# Mutating a nanobody against an Alkalimonas HPt domain

A helical tyrosine, able both to pack and to hydrogen-bond, marks the site studied here. The target is an HPt (histidine-containing phosphotransfer) domain-containing protein from Alkalimonas, and the binder is a 120-residue nanobody. All structures and binding effects below are computed predictions, not experimental findings.

Target: MTESFESSIHGMPVLDLQVLQSFYGELTEEEITMILQRFYQEAGAYHQRLSQALAMQNVLDIIQMAHKLKSMAAITGAQQYSTLCIQIERRMREDAFDELDHLASYLSLMWQQLEQCIQARTSQKGQA

Starting nanobody: QVQLQESGGGLVQPGGSLRLSCAASGSSISGLVMGWYRQDPGKGRELVALILPSGRTSYAGSVKGRFTISRDNAKNTVYLEMSSLKPEDTAVYYCNAKDLRLFQPPRHFWGQGTQVTVSS

Numbering is sequential along each chain, not an antibody scheme. Every mutation is made in the parent sequence, the best nanobody so far, whose binding loops are called CDRs.

## Phe103Val

Phe103 in CDR3 lies against target Phe39, Glu42 and Met72, and its backbone hydrogen-bonds to target Tyr24. Would a valine variant outcompete the parent sequence?

Result: No, it is predicted to lose badly. No reliable bound structure emerges; valine is probably too short to fill the ring's space.

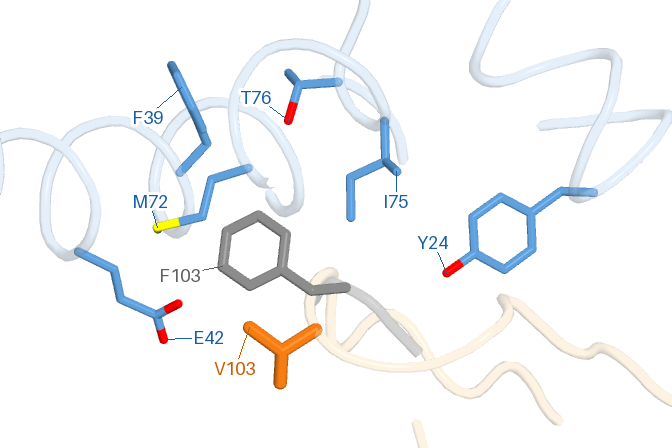
Phe103Val, old side chain gray and new orange, with target Tyr24, Phe39, Glu42, Met72, Ile75 and Thr76 in blue. In every panel, a dashed line is a polar contact in that particular model; a bond that most other predictions lack is treated as absent in the text.

## Arg101Phe

Arg101 in CDR3 hydrogen-bonds to target Tyr24 through its backbone. What would you expect phenylalanine to do to binding?

Result: Weaken it, according to the prediction. The backbone bond survives. Binder Leu100 and Leu102 lose contact with target Ile35 and Phe39 respectively, while binder Ser58 gains a hydrogen bond to target Glu30 and binder Phe103 reaches target Ile75. The lost leucine packing may outweigh those gains.

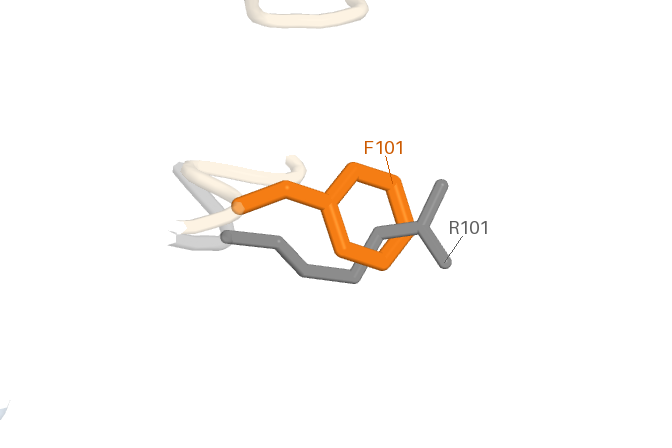
Arg101Phe, with no target residue near enough to draw.

## Arg101Ile

Isoleucine now replaces the same arginine, whose backbone bonds to target Tyr24. In what direction, if any, would binding move?

Result: Predicted binding stays about level, and the parent sequence stands. The bond persists and binder Phe103 again reaches target Ile75. The leucines keep their contacts, which may explain the tolerance.

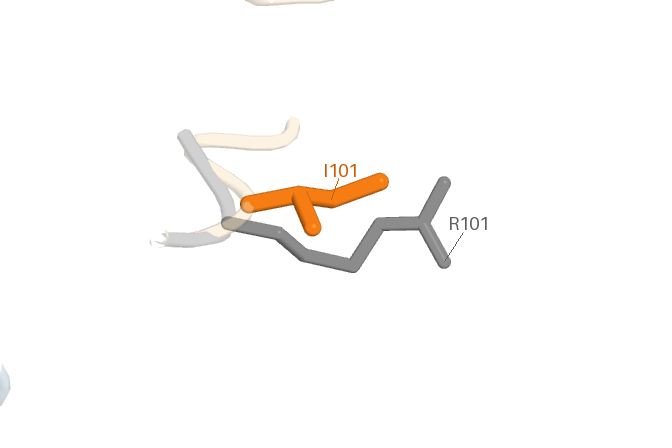
Arg101Ile, with no target residue in drawing range.

## Arg56Lys

Arg56 in CDR2 hydrogen-bonds to the backbone of Lys125, near the target's C-terminus. Is binding diminished with lysine here?

Result: No, predicted binding is enhanced, and the mutation joins the parent sequence. Lys56 rests against target Glu30 instead, where its positive charge plausibly suits the acidic helix surface.

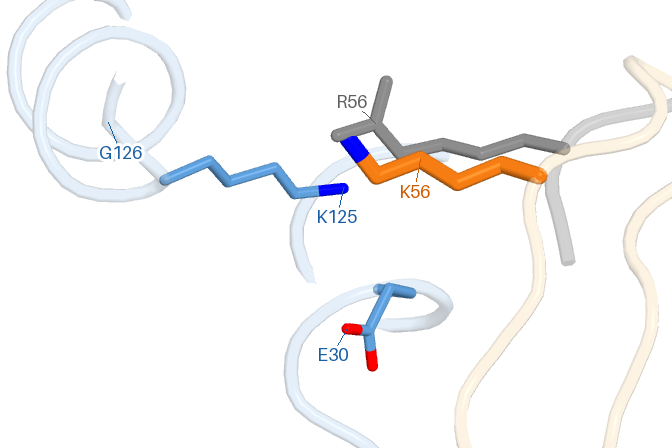
Arg56Lys with target Glu30, Lys125 and Gly126.

## Gln104Glu

Gln104 in CDR3 only grazes target Phe23 and Tyr24. Does a glutamate variant lose affinity?

Result: No, computed affinity is roughly preserved, though the mutation is not kept. Glutamate grazes the same residues, suggesting that a similarly shaped side chain fits even when charged.

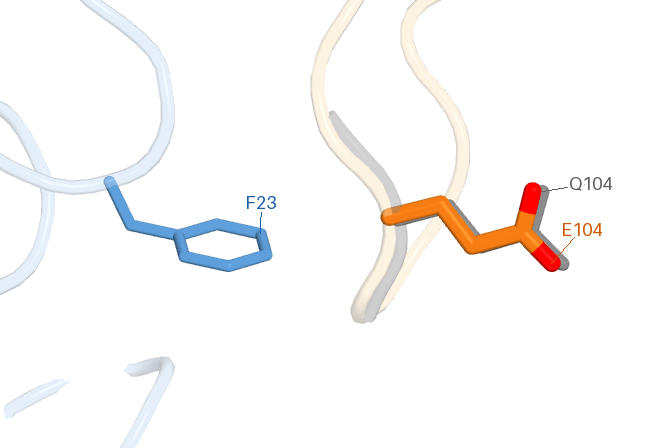
Gln104Glu with target Phe23.

## Val33His

Val33 in CDR1 sits against target Glu31. What is the binding verdict on histidine?

Result: Unfavorable, with weaker predicted binding. His33 hydrogen-bonds to target Glu31 and touches both it and Met34, while binder Leu100 gains contact with target Tyr24. These added contacts do not explain the loss; burying a larger polar ring may carry a cost.

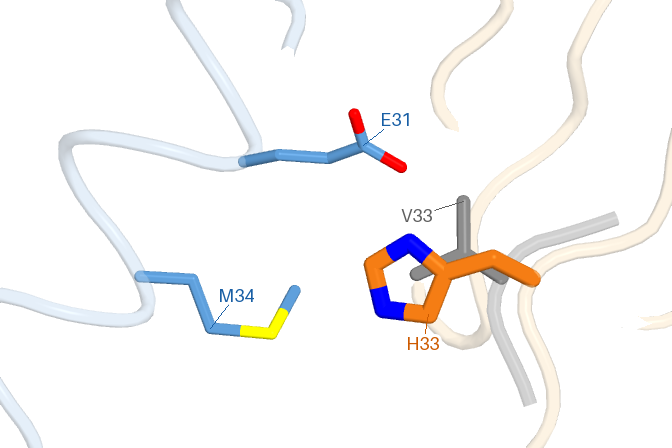
Val33His with target Glu31 and Met34.

## Pro106Tyr

Pro106 in CDR3 leans on target Tyr24. Would a tyrosine variant outcompete the parent sequence?

Result: No, it is expected to fall far behind, and its placement on the target is uncertain. Proline's compact, rigid ring may be shaping the loop.

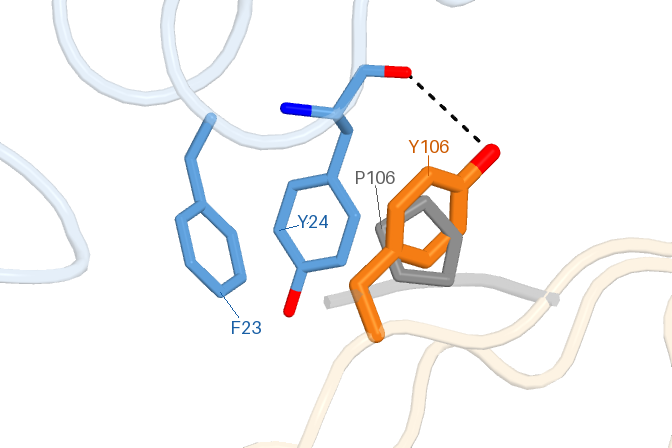
Pro106Tyr with target Phe23 and Tyr24.

## Leu52Glu

Leu52 in CDR2 contacts target Glu30 and Met34. What would you expect glutamate to do to binding strength?

Result: Predicted binding weakens greatly, with no dependable complex to inspect. A negative charge beside target Glu30 and Glu31 probably repels them, while also sacrificing nonpolar packing.

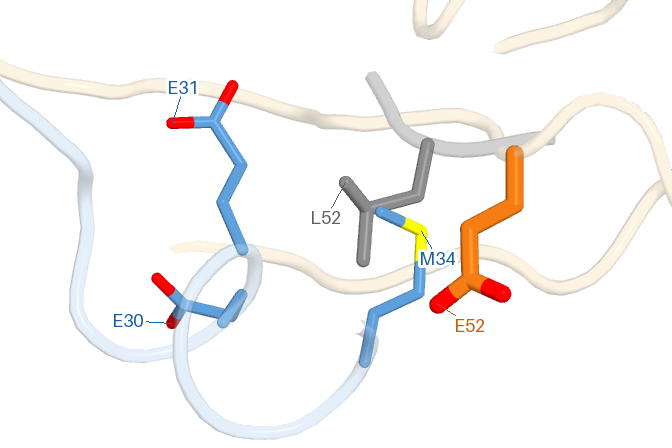
Leu52Glu with target Glu30, Glu31 and Met34.

## Gln104Trp

Tryptophan replaces the CDR3 glutamine that brushes target Phe23 and Tyr24. Which way, if any, would binding move?

Result: Sharply downward in the prediction, which yields no trustworthy binding arrangement. Since glutamate is tolerated, tryptophan's bulk is a likely culprit.

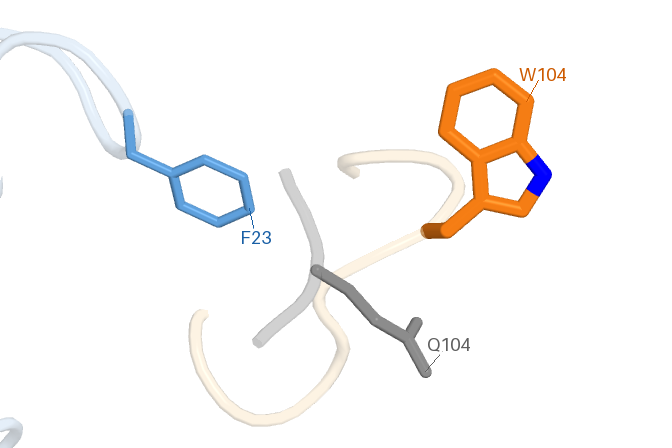
Gln104Trp laid onto the parent sequence's pose, with target Phe23.

## Leu52Asn

Asparagine replaces the CDR2 leucine lying against target Glu30 and Met34. Is binding diminished?

Result: Yes, predicted binding is greatly diminished, and the nanobody cannot be placed reliably. Asparagine is neutral, so repulsion cannot explain both results here. Loss of leucine's hydrophobic surface could.

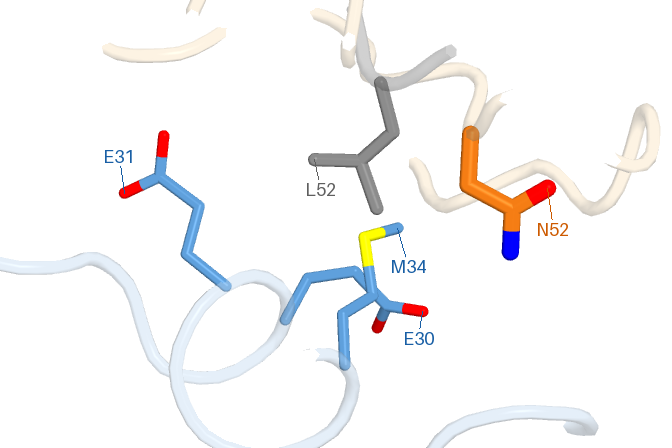
Leu52Asn with target Glu30, Glu31 and Met34.

## Phe103Pro

Binder Phe103 now touches target Phe39, Glu42, Met72 and Ile75, keeping its backbone bond to Tyr24. Does a proline variant lose affinity?

Result: Yes, computed affinity drops steeply, with no convincing bound structure. Like valine, proline lacks the aromatic ring that seems to anchor CDR3. It also has no backbone NH to donate.

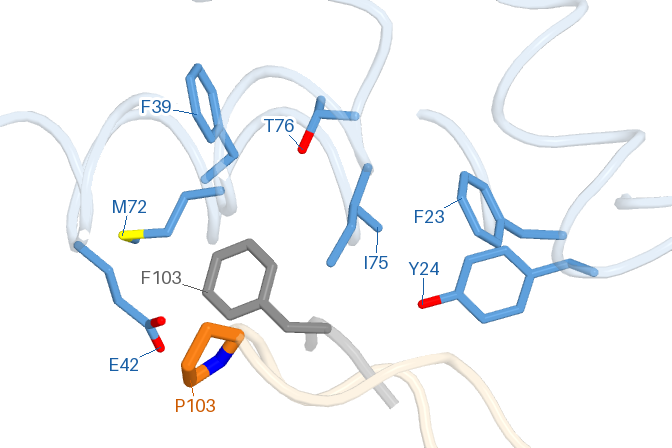
Phe103Pro with target residues including Tyr24, Phe39, Glu42, Met72 and Ile75.

## Leu102Thr

Leu102 in CDR3 nestles against target Arg38, Phe39 and Glu42. What is the verdict on threonine?

Result: Unfavorable, as modelled binding weakens. Thr102 still touches target Arg38 and Glu42 and hydrogen-bonds to the latter, while binder Leu100 gains a backbone bond to Arg38. Contact with target Phe39 disappears, and the polar gains apparently do not repay it.

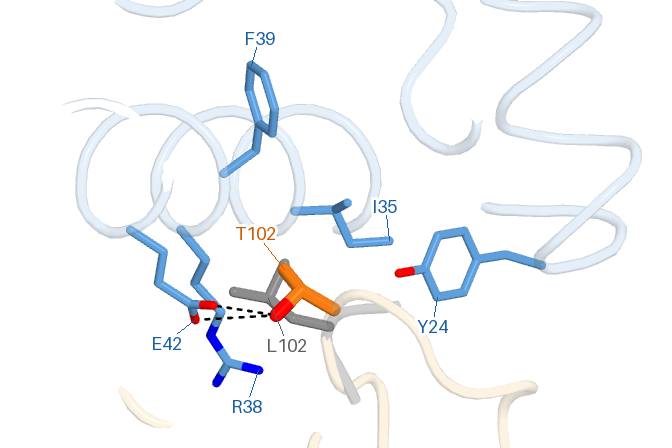
Leu102Thr with target Tyr24, Ile35, Arg38, Phe39 and Glu42.

## Pro106Glu

Glutamate replaces the CDR3 proline resting on target Tyr24. Would this variant outcompete the parent sequence?

Result: No, it is predicted to lose heavily, and its contacts cannot be read with confidence. With two very different replacements faring poorly, losing proline itself looks like the cause.

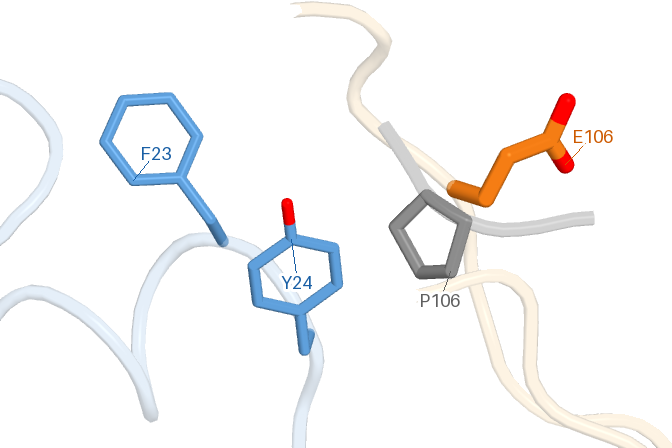
Pro106Glu with target Phe23 and Tyr24.

## Arg101Lys

Binder Arg101 still makes its backbone bond to target Tyr24. What would you expect lysine to do to binding?

Result: Strengthen it, the prediction says, and the mutation is carried forward. Lys101 only skims target Tyr24, so the contacts do not explain the gain.

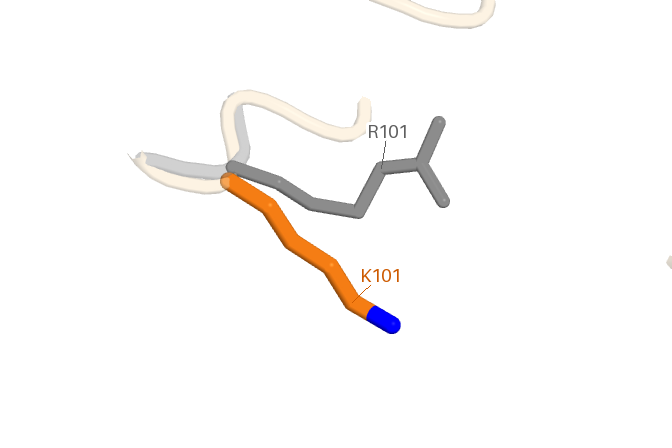
Arg101Lys, with no target residue close enough to show.

## Ser54Asn

Ser54 in CDR2 has no lasting contact with the target. In what direction, if any, would asparagine move binding?

Result: Upward, as modelled, and the parent sequence takes the mutation. Asn54 makes no consistent contact either, but binder Leu102 gains target Ile35 while binder Lys56 leaves target Glu30. The effect may be indirect, through loop shape.

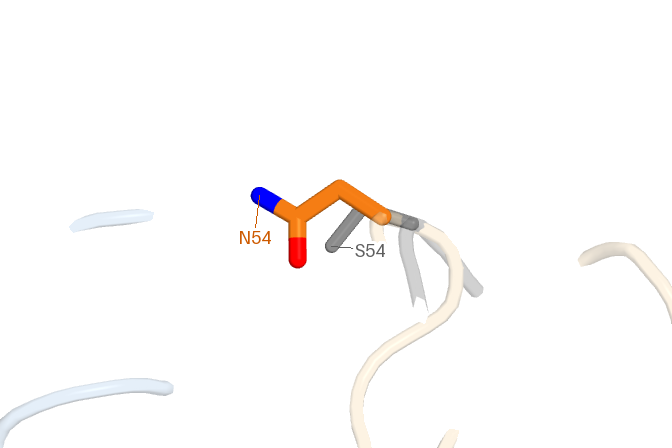
Ser54Asn, with no target residue near enough to draw.

## Pro106Arg

Arginine replaces the CDR3 proline packed against target Tyr24. Is binding diminished?

Result: Yes, predicted binding is far weaker. Arg106 hydrogen-bonds to the backbone of target Tyr24 and touches Tyr24 and Gly25. Binder Val33 gains target Met34 and binder Lys101 gains a backbone bond to Tyr24, but binder Leu100 loses its backbone bond to target Arg38. New contacts apparently cannot replace proline's hold on the loop.

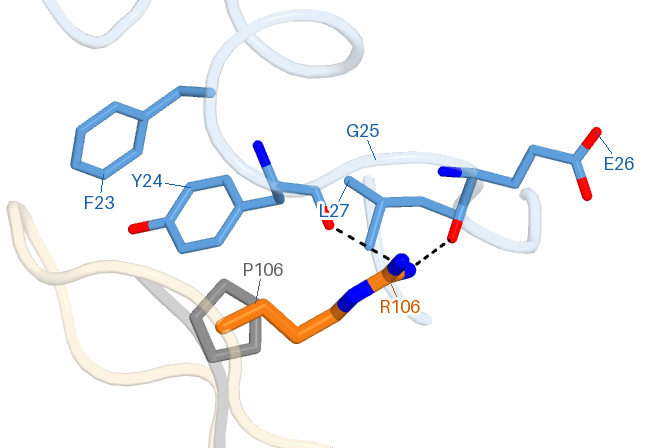
Pro106Arg with target Phe23, Tyr24, Gly25, Glu26 and Leu27.

## Ser54Asn, Arg56Lys and Arg101Lys together

The best design overall carries these three mutations. It is predicted to bind far better than the start, with a confidently modelled interface.

Final nanobody: QVQLQESGGGLVQPGGSLRLSCAASGSSISGLVMGWYRQDPGKGRELVALILPNGKTSYAGSVKGRFTISRDNAKNTVYLEMSSLKPEDTAVYYCNAKDLKLFQPPRHFWGQGTQVTVSS

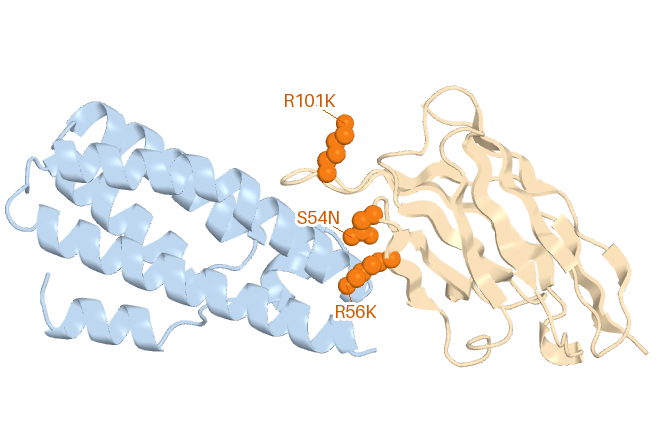
The final complex, target pale blue and binder pale orange, with the changed side chains as orange spheres.

## What this target wants

The predictions favor a hydrophobic CDR3. Keep aromatic Phe103 against target Phe39, Met72 and Ile75, with its backbone bonded to Tyr24; nonpolar Leu102 against target Ile35, Arg38, Phe39 and Glu42; and rigid Pro106 on target Tyr24. In CDR2, they favor hydrophobic Leu52 against target Glu30 and Met34.

Binder Leu100 lies across target Leu27, Glu31, Met34 and Ile35, and binder Lys98 forms a salt bridge with target Glu31, though neither is tested by mutation.

The predicted gains come from conservative changes around this core: lysine at binder positions 56 and 101, and asparagine at 54. The predictions advise against polar replacements at 52 and 102, small residues at 103, replacing Pro106, and introducing histidine at 33, phenylalanine at 101 or tryptophan at 104. An added hydrogen bond is, by itself, a poor guide to predicted affinity here.